# Reading the interface of a minibinder for a DUF2059 protein

The target is a DUF2059 domain-containing protein from Alteromonadales, possibly a single domain of it.

Target sequence: MKKLIATCTLSLLILTNTSYAKEQQISSVERMFAVMGMDKQMTGGFEAMLPVIEQMASQLQLDDAAKEELKNIYRDWFKYDFDQQAILTKLVAVYSESFTDKEIHELIAFYETPTGQKFLAKSPQLMQIGAQLGMQEGQLKQALLLERLQPFLAKHQGK

Starting binder, 71 residues: DDFLDYGDSLLASASGPLGFIMQIFVKSLSAVYLALQVKQERRAAGVDEEEVEEEAEEVLREALEEAFSPP

Structure prediction before any mutation:
């Protein structure tokens, strides 16, 4: 009787502590997302991708009016149809499973600094610039990649 | 081809929580690119405009479905 009661009490304490720790972890990630301005980061990231239409559309010889029309189609779809809040809620769960509560608090502390805020504000544009630099280097070195790929294609009878 | 290679390079550069937005964006633009290419090729081949539009819409629909399909 006493051992059975103590075992049930210990199991209840473990389950309660596990649930409390999980709920606090989720709350910590939600606070981190608020400090990051994750909703504004998502909108800003989307807007930073719209200039890609300019590069892609010039290969199809679309005029400026068509490029603007296409950008506005994507703006309307993202604003009215894409459920951004549902994505943010799911990301909270993913981060909660990927980082410890201590690690989340370390990230919060960084993001609360002026440098942390600047890093967040610059991130969409820096990511786009990095992608453009990589594409430019790839285009410059494409012939060297083709030279390396030629023996592979010959050996494997690519269709 | 250069367009599709360009889109793939952008996807490879995506990172962090914003990477899913870039992937969605580039994949759906690739679908639009393919549909517009179909229109250009079929018009050049002399296909009737109504048939060109119908084929391009089918290509766009199929490509969008593939772009958003689960892995």
């Amino acid at each position: 009787m006493k051992k059975l009661i103590a075992t049930c009490t210990l199991s209840l304490l473990i389950l309660t502590n596990t649930s409390y720790a999980k709920e606090q972890q989720i709350s910590s990630v939600e606070r981190m997302f608020a400090v990051m301005g994750m909703d504004k980061q998502m909108t800003g990231g989307f807007e930073a991708m719209l200039p890609v239409i300019e590069q892609m559309a010039s290969q199809l010889q679309l005029d400026d009016a068509a490029k603007e029309e296409l950008k506005n189609i994507y703006r309307d779809w993202f604003k009215y149809d894409f459920d951004q809040q549902a994505i943010l809620t799911k990301l909270v769960a993913v981060y909660s499973e990927s980082f410890t509560d201590k690690e989340i608090h370390e990230l919060i502390a960084f993001y609360e600094t002026p440098t942390g805020q600047k890093f967040l504000a610059k991130s969409p544009q820096l990511m786009q610039i990095g992608a453009q630099l990589g594409m430019q280097e790839g285009q410059l070195k494409q012939a060297l990649l083709l030279e390396r790929l030629q023996p592979f294609l010959a050996k494997h009878q690519g269709k | 081809d250069d367009f599709l290679d360009y889109g793939d390079s952008l996807l490879a550069s995506a990172s962090g929580p914003l990477g899913f937005i870039m992937q969605i964006f580039v994949k759906s633009l690739s679908a639009v690119y393919l549909a517009l290419q179909v229109k250009q090729e079929r018009r050049a081949a002399g296909v009737d405009e109504e048939e060109v539009e119908e084929e391009a819409e089918e290509v766009l629909r199929e490509a969008l479905e593939e772009a958003f399909s689960p892995p």

All structures and binding changes here are computed, and none is confirmed by measurement.

The binder's second helix lies along a largely hydrophobic surface. Its Phe20, Ile21, Ile24, Phe25 and Leu29 cover target residues that include Met42, Phe46, Ile53, Tyr74, Trp77 and Phe82. The first helix adds contacts with the target's Gln55, Met56, Ala131 and Met135. Each variant makes replacements in the incumbent, the best binder so far, and is compared with it.

## Variant 1

In which direction does changing aspartate 2 to threonine shift affinity?

Prediction: Neither direction; affinity is likely about the same. Asp2, in the first helix, only grazes the target's Gln59, and threonine finds no lasting partner. The pose shifts, but there seems to be little to lose here. The starting design remains the incumbent.

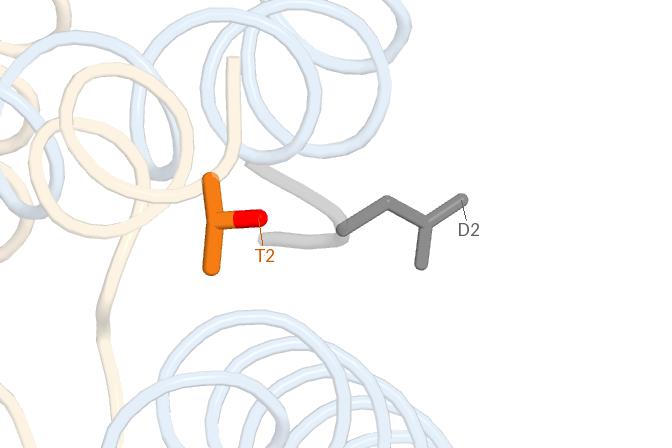
Aspartate 2 to threonine, with the old binder overlaid on the new pose; old side chains are gray, new ones orange and target residues blue, though none is near enough to draw here. The close-ups each come from a single predicted structure, whose polar contacts are dashed; a bond that most other predictions lack is treated as absent in the text.

## Variant 2

Is binding better after changing serine 13 to phenylalanine and leucine 36 to serine?

Prediction: No, it is worse. In the incumbent, first-helix Ser13 rests against the target's Ala131, and second-helix Leu36 against its Leu60. The variant has no reliable pose. Added bulk at 13 or lost hydrophobic surface at 36 could be responsible, and neither replacement is kept.

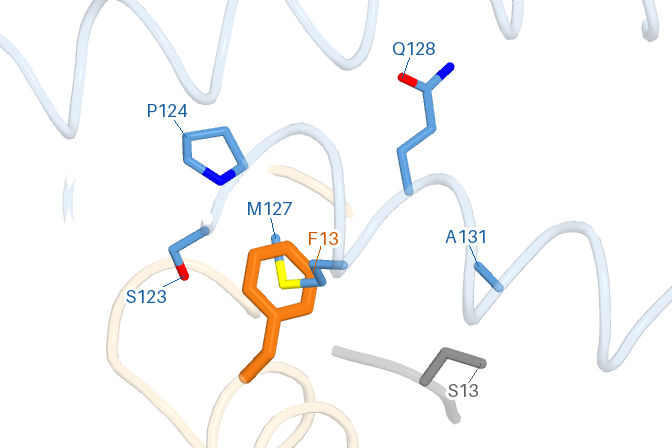
Serine 13 to phenylalanine, overlaid on the earlier pose beside the target's Met127, Gln128 and Ala131.

## Variant 3

Would changing tyrosine 6 to lysine and phenylalanine 20 to tyrosine hurt binding?

Prediction: Yes, badly. The binder's Tyr6 hydrogen-bonds to the target's Gln55 and also touches its Met135, while Phe20 nestles among the target's Met42, Phe82 and Ile87. No trustworthy pose emerges for the variant. Lysine gives up a ring and tyrosine brings a hydroxyl to an oily site, so either could contribute. Both are dropped.

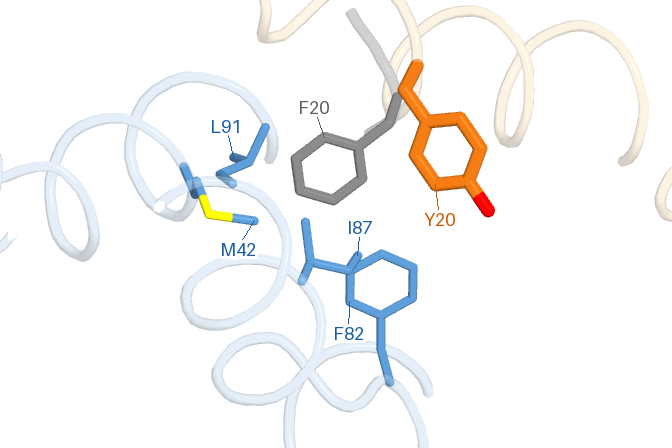
Phenylalanine 20 to tyrosine, with the target's Met42, Phe82, Ile87 and Leu91.

## Variant 4

Does binding get worse or better with serine 9 to arginine and methionine 22 to arginine?

Prediction: Better, most likely. First-helix position 9 loses its contact with the target's Met135. In the second helix, Arg22 holds on to the target's Met49 but leaves its Met127, and the binder's Tyr6 gains the target's Val52. Arginine can pack with its hydrocarbon stem while its charged tip stays in water, which may suit position 22. The credit cannot be divided, and both replacements enter the new incumbent.

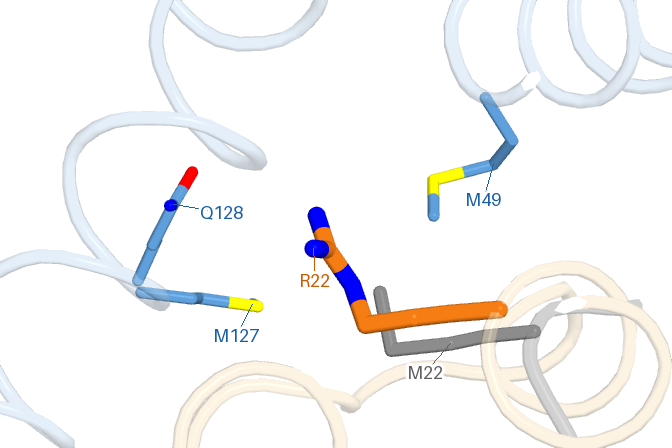
Methionine 22 to arginine, with the target's Met49, Met127 and Gln128.

## Variant 5

Should we expect serine 13 to leucine to leave binding intact, or change it?

Prediction: Change it, for the worse. The binder's Ser13 now lies against the target's Gln128. Leucine instead meets the target's Leu107 in a shifted pose, and the binder's Phe3 loses the target's Met56. A hydrophobic side chain here may favor a poorer arrangement. Serine stays.

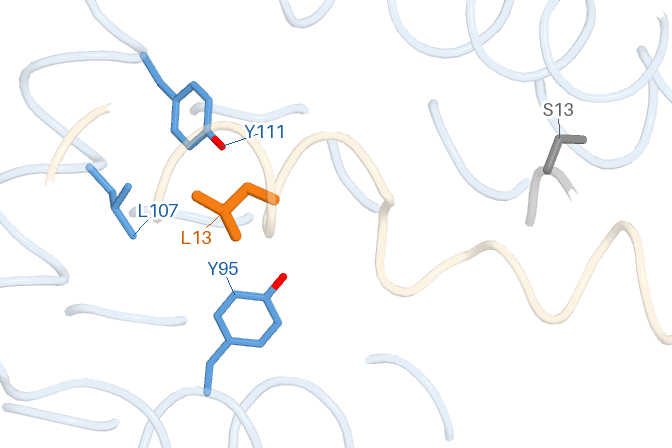
Serine 13 to leucine, with the old binder overlaid on the new pose near the target's Tyr95, Leu107 and Tyr111.

## Variant 6

How would you describe the impact of arginine 22 to phenylalanine on binding?

Prediction: Negative, most likely. The ring keeps the target's Met49 and recovers its Met127, and the binder's Pro17 picks up the target's Met38. However, the binder's Tyr6 and Leu10 lose the target's Gln55 and Val52, respectively. The local gain may come at the expense of seating the first helix. Arginine stays.

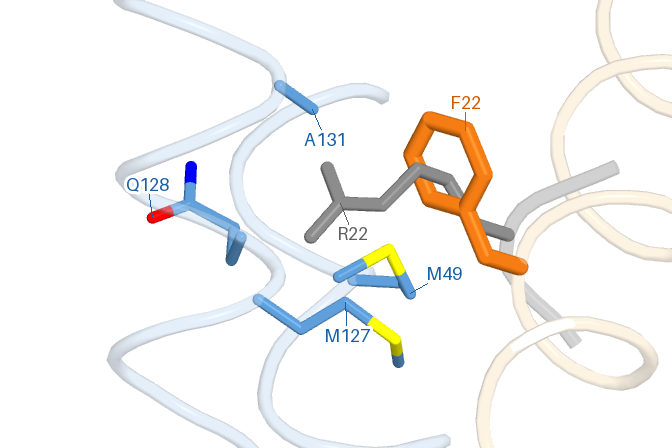
Arginine 22 to phenylalanine, with the target's Met49, Met127, Gln128 and Ala131.

## Variant 7

Which way does affinity move with leucine 10 to alanine and arginine 22 to tryptophan?

Prediction: Downward; it likely drops. First-helix Leu10 packs against the target's Val52, a contact alanine does not keep. Trp22 touches both Met49 and Val52 on the target, but the pose moves and the binder's Tyr6 loses the target's Val52 and Gln55. Either replacement could unsettle the first helix, and the incumbent stands.

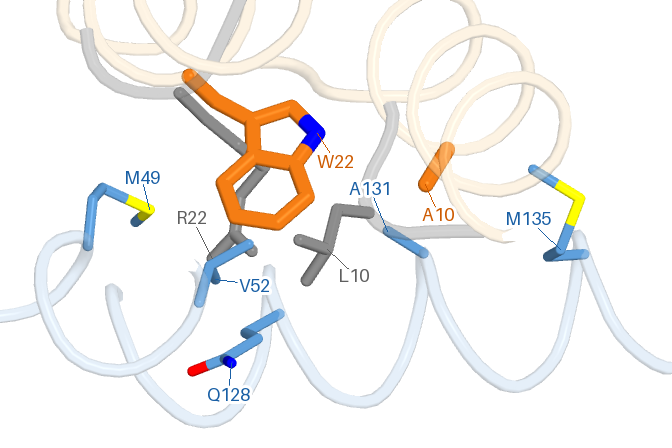
Arginine 22 to tryptophan and leucine 10 to alanine, with target residues including Met49, Val52 and Met135.

## Variant 8

Does binding improve after isoleucine 24 to aspartate and glutamine 40 to methionine?

Prediction: No, it is far worse. Both sites are in the second helix. Ile24 lies against the target's Trp77 and Phe82, whereas aspartate engages neither. Gln40 hydrogen-bonds to the backbone of the target's Leu60, whereas methionine only packs against that residue. A charge facing aromatic rings is a plausible cause, but the lost hydrogen bond may matter too. Neither replacement is kept.

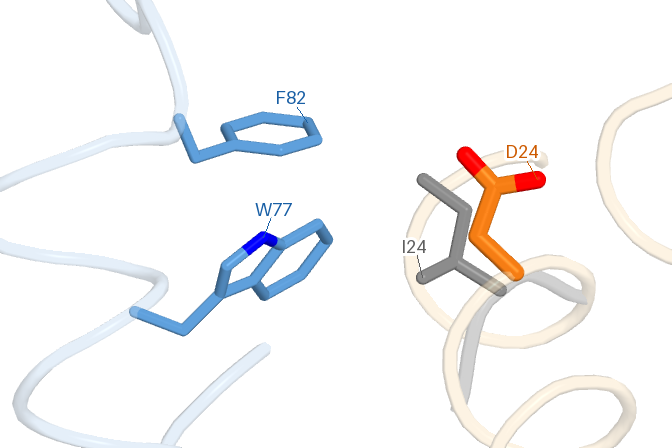
Isoleucine 24 to aspartate, with the target's Trp77 and Phe82.

## Variant 9

Would aspartate 5 to glutamate, together with leucine 29 to proline, harm binding?

Prediction: Yes, severely. First-helix Asp5 has no stable target contact. Leu29 packs against the target's Val52, Ile53, Met56 and Tyr74, and its backbone hydrogen-bonds to that tyrosine. The variant cannot be placed with confidence. Proline, which disrupts helices, is the likelier culprit, though it is not tested alone. The incumbent stands.

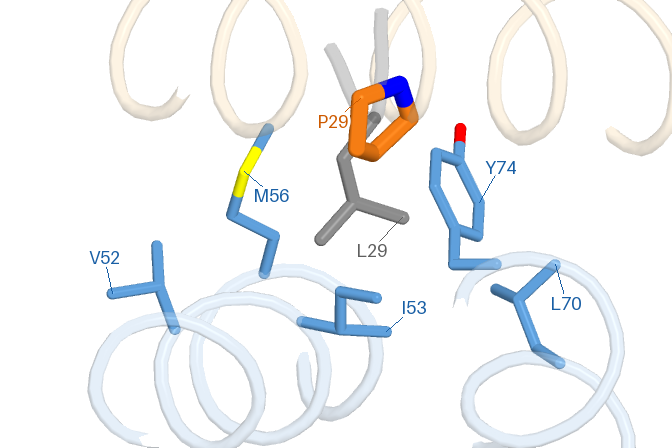
Leucine 29 to proline, with target residues including Ile53, Met56 and Tyr74.

## Variant 10

Is binding worse or better with valine 38 to glutamate?

Prediction: Better, most likely. Neither side chain at this second-helix position makes steady contact with the target, so the interface offers no explanation. Glutamate favors helices more than valine does and is comfortable in water, which may steady the binder itself. This variant becomes the incumbent.

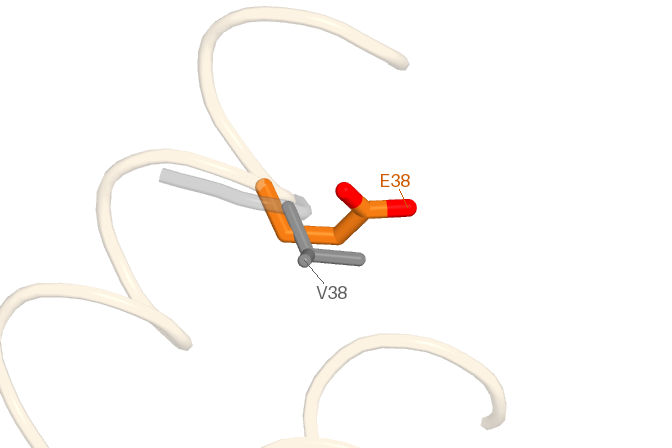
Valine 38 to glutamate, with no target residue near enough to draw.

## Variant 11

Will serine 13 to alanine preserve binding, or alter it?

Prediction: Alter it, much for the worse. Alanine gives up serine's contact with the target's Gln128. The binder's Ile21 and Leu29 gain the target's Gly45 and Leu70, respectively, but its Phe3 and Tyr6 lose the target's Val52, and Tyr6 also loses the target's Gln55. Since alanine and leucine both fare poorly, serine's polarity may matter as well as its size. Serine is retained.

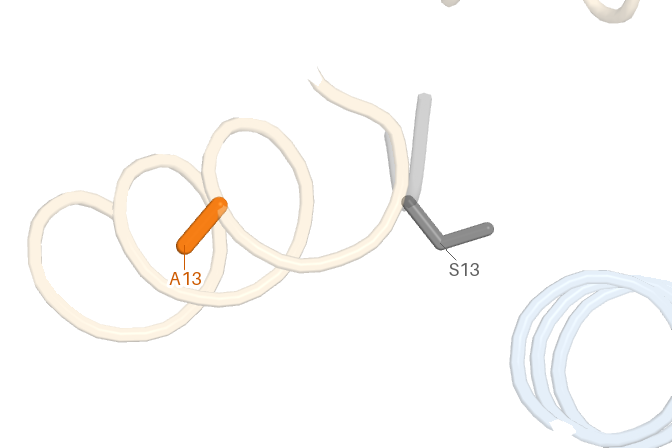
Serine 13 to alanine, with the old binder overlaid on the new pose and no target residue in range.

## Variant 12

What is the impact of aspartate 1 to asparagine with phenylalanine 3 to threonine?

Prediction: Negative, most likely. The binder's terminal Asp1 and first-helix Phe3 make backbone hydrogen bonds to the target's Gln59, and the ring covers the target's Val52, Gln55 and Met56. Neither new residue holds a contact. The binder's Val32 and Gln40 also lose packing on the target's Met56 and Leu60, respectively, suggesting that this whole end loosens. The pair is dropped.

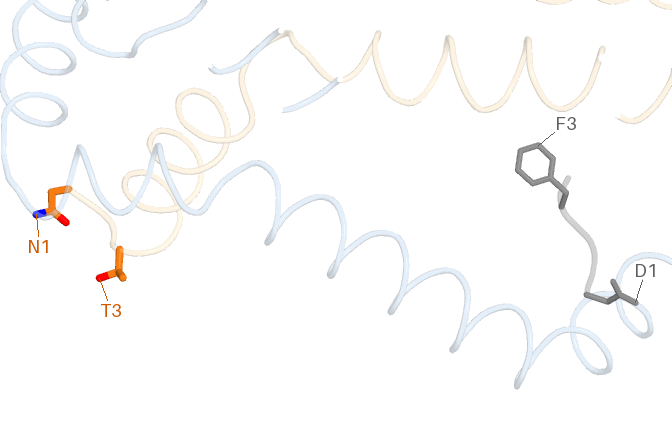
Phenylalanine 3 to threonine and aspartate 1 to asparagine, with the old binder overlaid on the new pose and no target residue in range.

## Variant 13

In which direction does glycine 7 to alanine shift affinity?

Prediction: Upward; it likely rises. Position 7 has no lasting target contact before or after, so the benefit is presumably indirect. Alanine favors a helix far more than flexible glycine does, and may stiffen the stretch carrying the binder's Phe3, Tyr6 and Leu10. The replacement joins the incumbent.

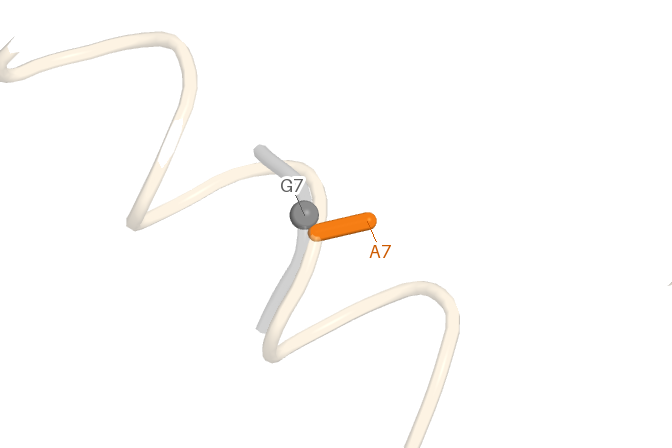
Glycine 7 to alanine, with no target residue close enough to show.

## Variant 14

Is binding better after serine 28 to isoleucine?

Prediction: No, it is much worse. Second-helix Ser28 sits against the target's Tyr74 and hydrogen-bonds to it. With isoleucine, no dependable pose is found. The branched side chain lacks a hydroxyl and probably crowds a close fit. Serine stays.

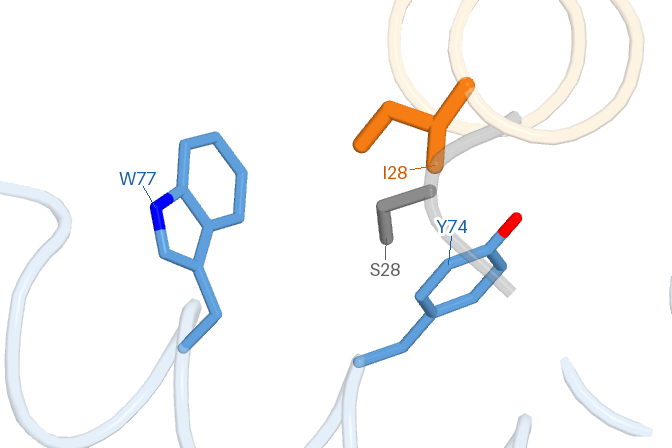
Serine 28 to isoleucine, with the target's Tyr74 and Trp77.

## Variant 15

Would valine 32 to tyrosine hurt binding?

Prediction: Yes, greatly. Val32, a helical turn beyond the binder's Ser28, touches the target's Met56. The variant yields no convincing pose, perhaps because a large ring cannot fit where the helix lies close to the target. Valine stays.

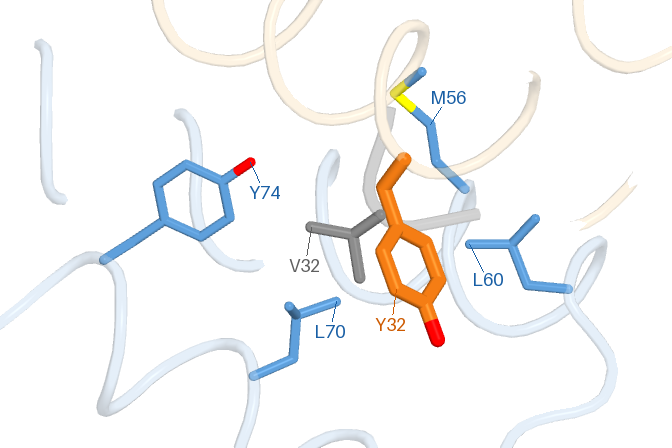
Valine 32 to tyrosine, with the target's Met56, Leu60, Leu70 and Tyr74.

## Variant 16

Does binding get worse or better with leucine 10 to alanine on its own?

Prediction: Far worse, most likely. Position 10 again loses the target's Val52. The binder's Phe25 picks up that valine and its Ser28 gains a backbone hydrogen bond to the target's Tyr74, apparently without compensating. Leucine's reach seems to help anchor the first helix, and it is retained.

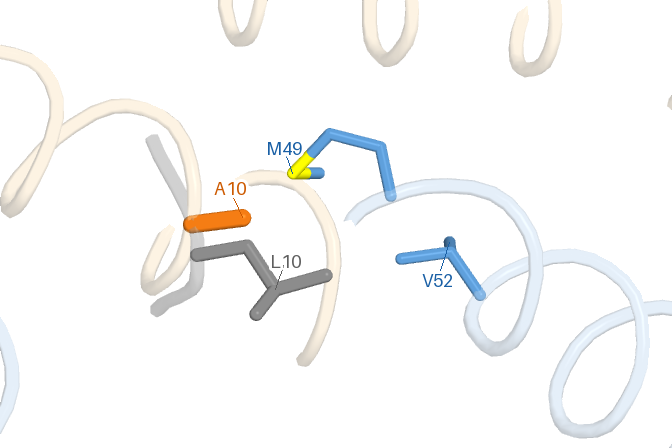
Leucine 10 to alanine, with the target's Met49 and Val52.

## Variant 17

Should we expect phenylalanine 68 to methionine to leave binding intact, or change it?

Prediction: Leave it about intact. Third-helix Phe68 packs against the target's Trp77, which methionine merely brushes, and the binder's Phe20 loses the target's Met42. Those losses cost little, suggesting that the ring at 68 is dispensable. With no clear gain, the incumbent stands.

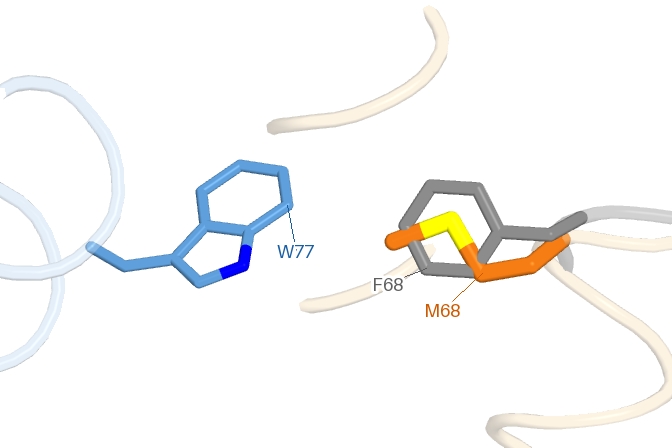
Phenylalanine 68 to methionine, with the target's Trp77.

## Variant 18

How would you describe the effect of phenylalanine 20 to tryptophan?

Prediction: Negative, most likely. Tryptophan meets the same target residues, Met42, Phe82 and Ile87, and the binder's Phe25 gains the target's Val52. These contacts do not explain the decline. The site may fit a plain phenyl ring better than a larger, partly polar one, which is also consistent with variant 3. Phenylalanine stays.

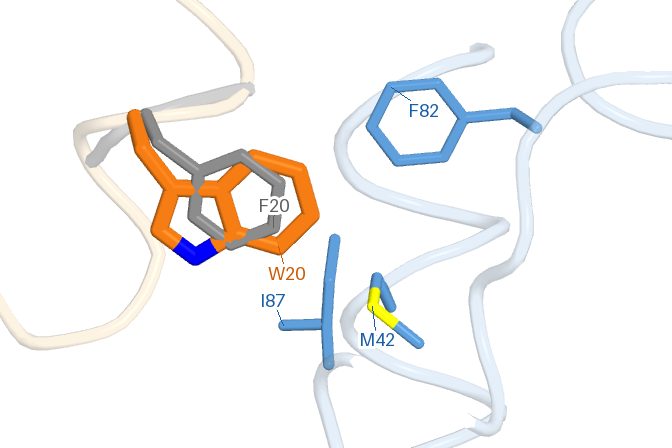
Phenylalanine 20 to tryptophan, with the target's Met42, Phe82 and Ile87.

## Variant 19

Which way does affinity move with phenylalanine 3 to threonine alone?

Prediction: Downward, and likely a long way. Threonine keeps none of the ring's packing against the target's Val52, Gln55 and Met56, probably being too short and polar to cover that patch. Losing Phe3 is therefore costly even with the binder's Asp1 in place, and the replacement is not kept.

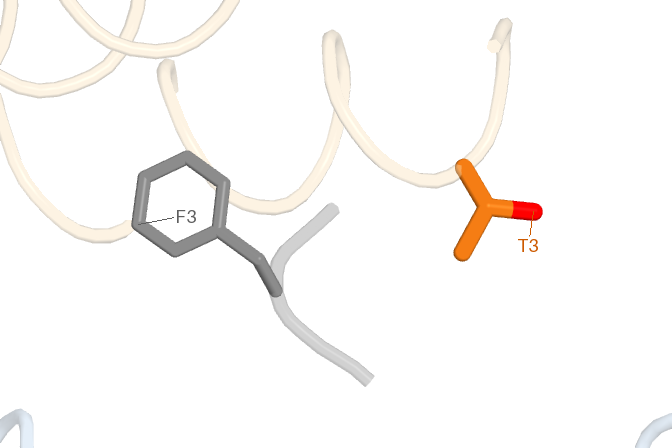
Phenylalanine 3 to threonine, with the old binder overlaid on the new pose and no target residue in range.

## The resulting design

The best design is variant 13, which carries glycine 7 to alanine, serine 9 to arginine, methionine 22 to arginine and valine 38 to glutamate. It is predicted to bind far better than the start, with a confidently modelled interface.

Final sequence: DDFLDYADRLLASASGPLGFIRQIFVKSLSAVYLALQEKQERRAAGVDEEEVEEEAEEVLREALEEAFSPP

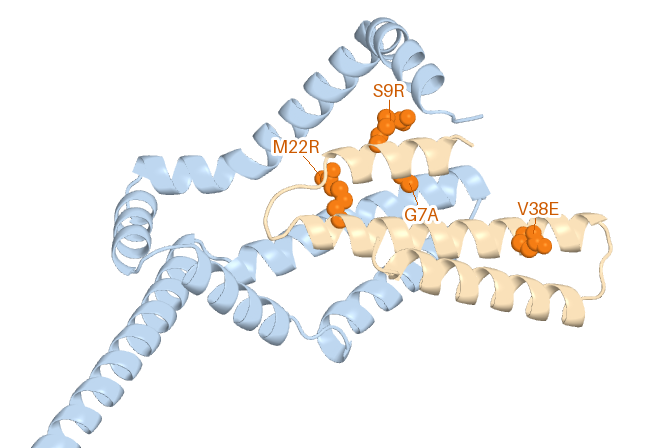
The final complex, with the target pale blue, the binder pale orange and side chains that differ from the start as orange spheres.

## What this target wants

The predictions favor a hydrophobic face on the binder's second helix. Phe20 and Ile24 cover the target's Phe82 region, while Ile21, Phe25 and Leu29 span its Met42, Phe46, Ile53 and Tyr74. Of these, only position 20 is varied alone, and it prefers phenylalanine to tryptophan. Along the same helix, the predictions favor a small hydrogen-bonding serine at 28 and a compact valine at 32.

On the first helix, they favor an aromatic Phe3 and an aliphatic Leu10 around the target's Val52, and a small, polar Ser13 beside its Gln128. Arginine does better than phenylalanine at binder position 22, and helix-friendly residues help at 7 and 38, which make no steady target contact.

The predictions argue against shrinking the binder's Phe3 or Leu10, adding bulk at 20, 28 or 32, and making 13 hydrophobic. Less certainly, since they come in paired replacements, charge at 24 and proline at 29 are also best avoided.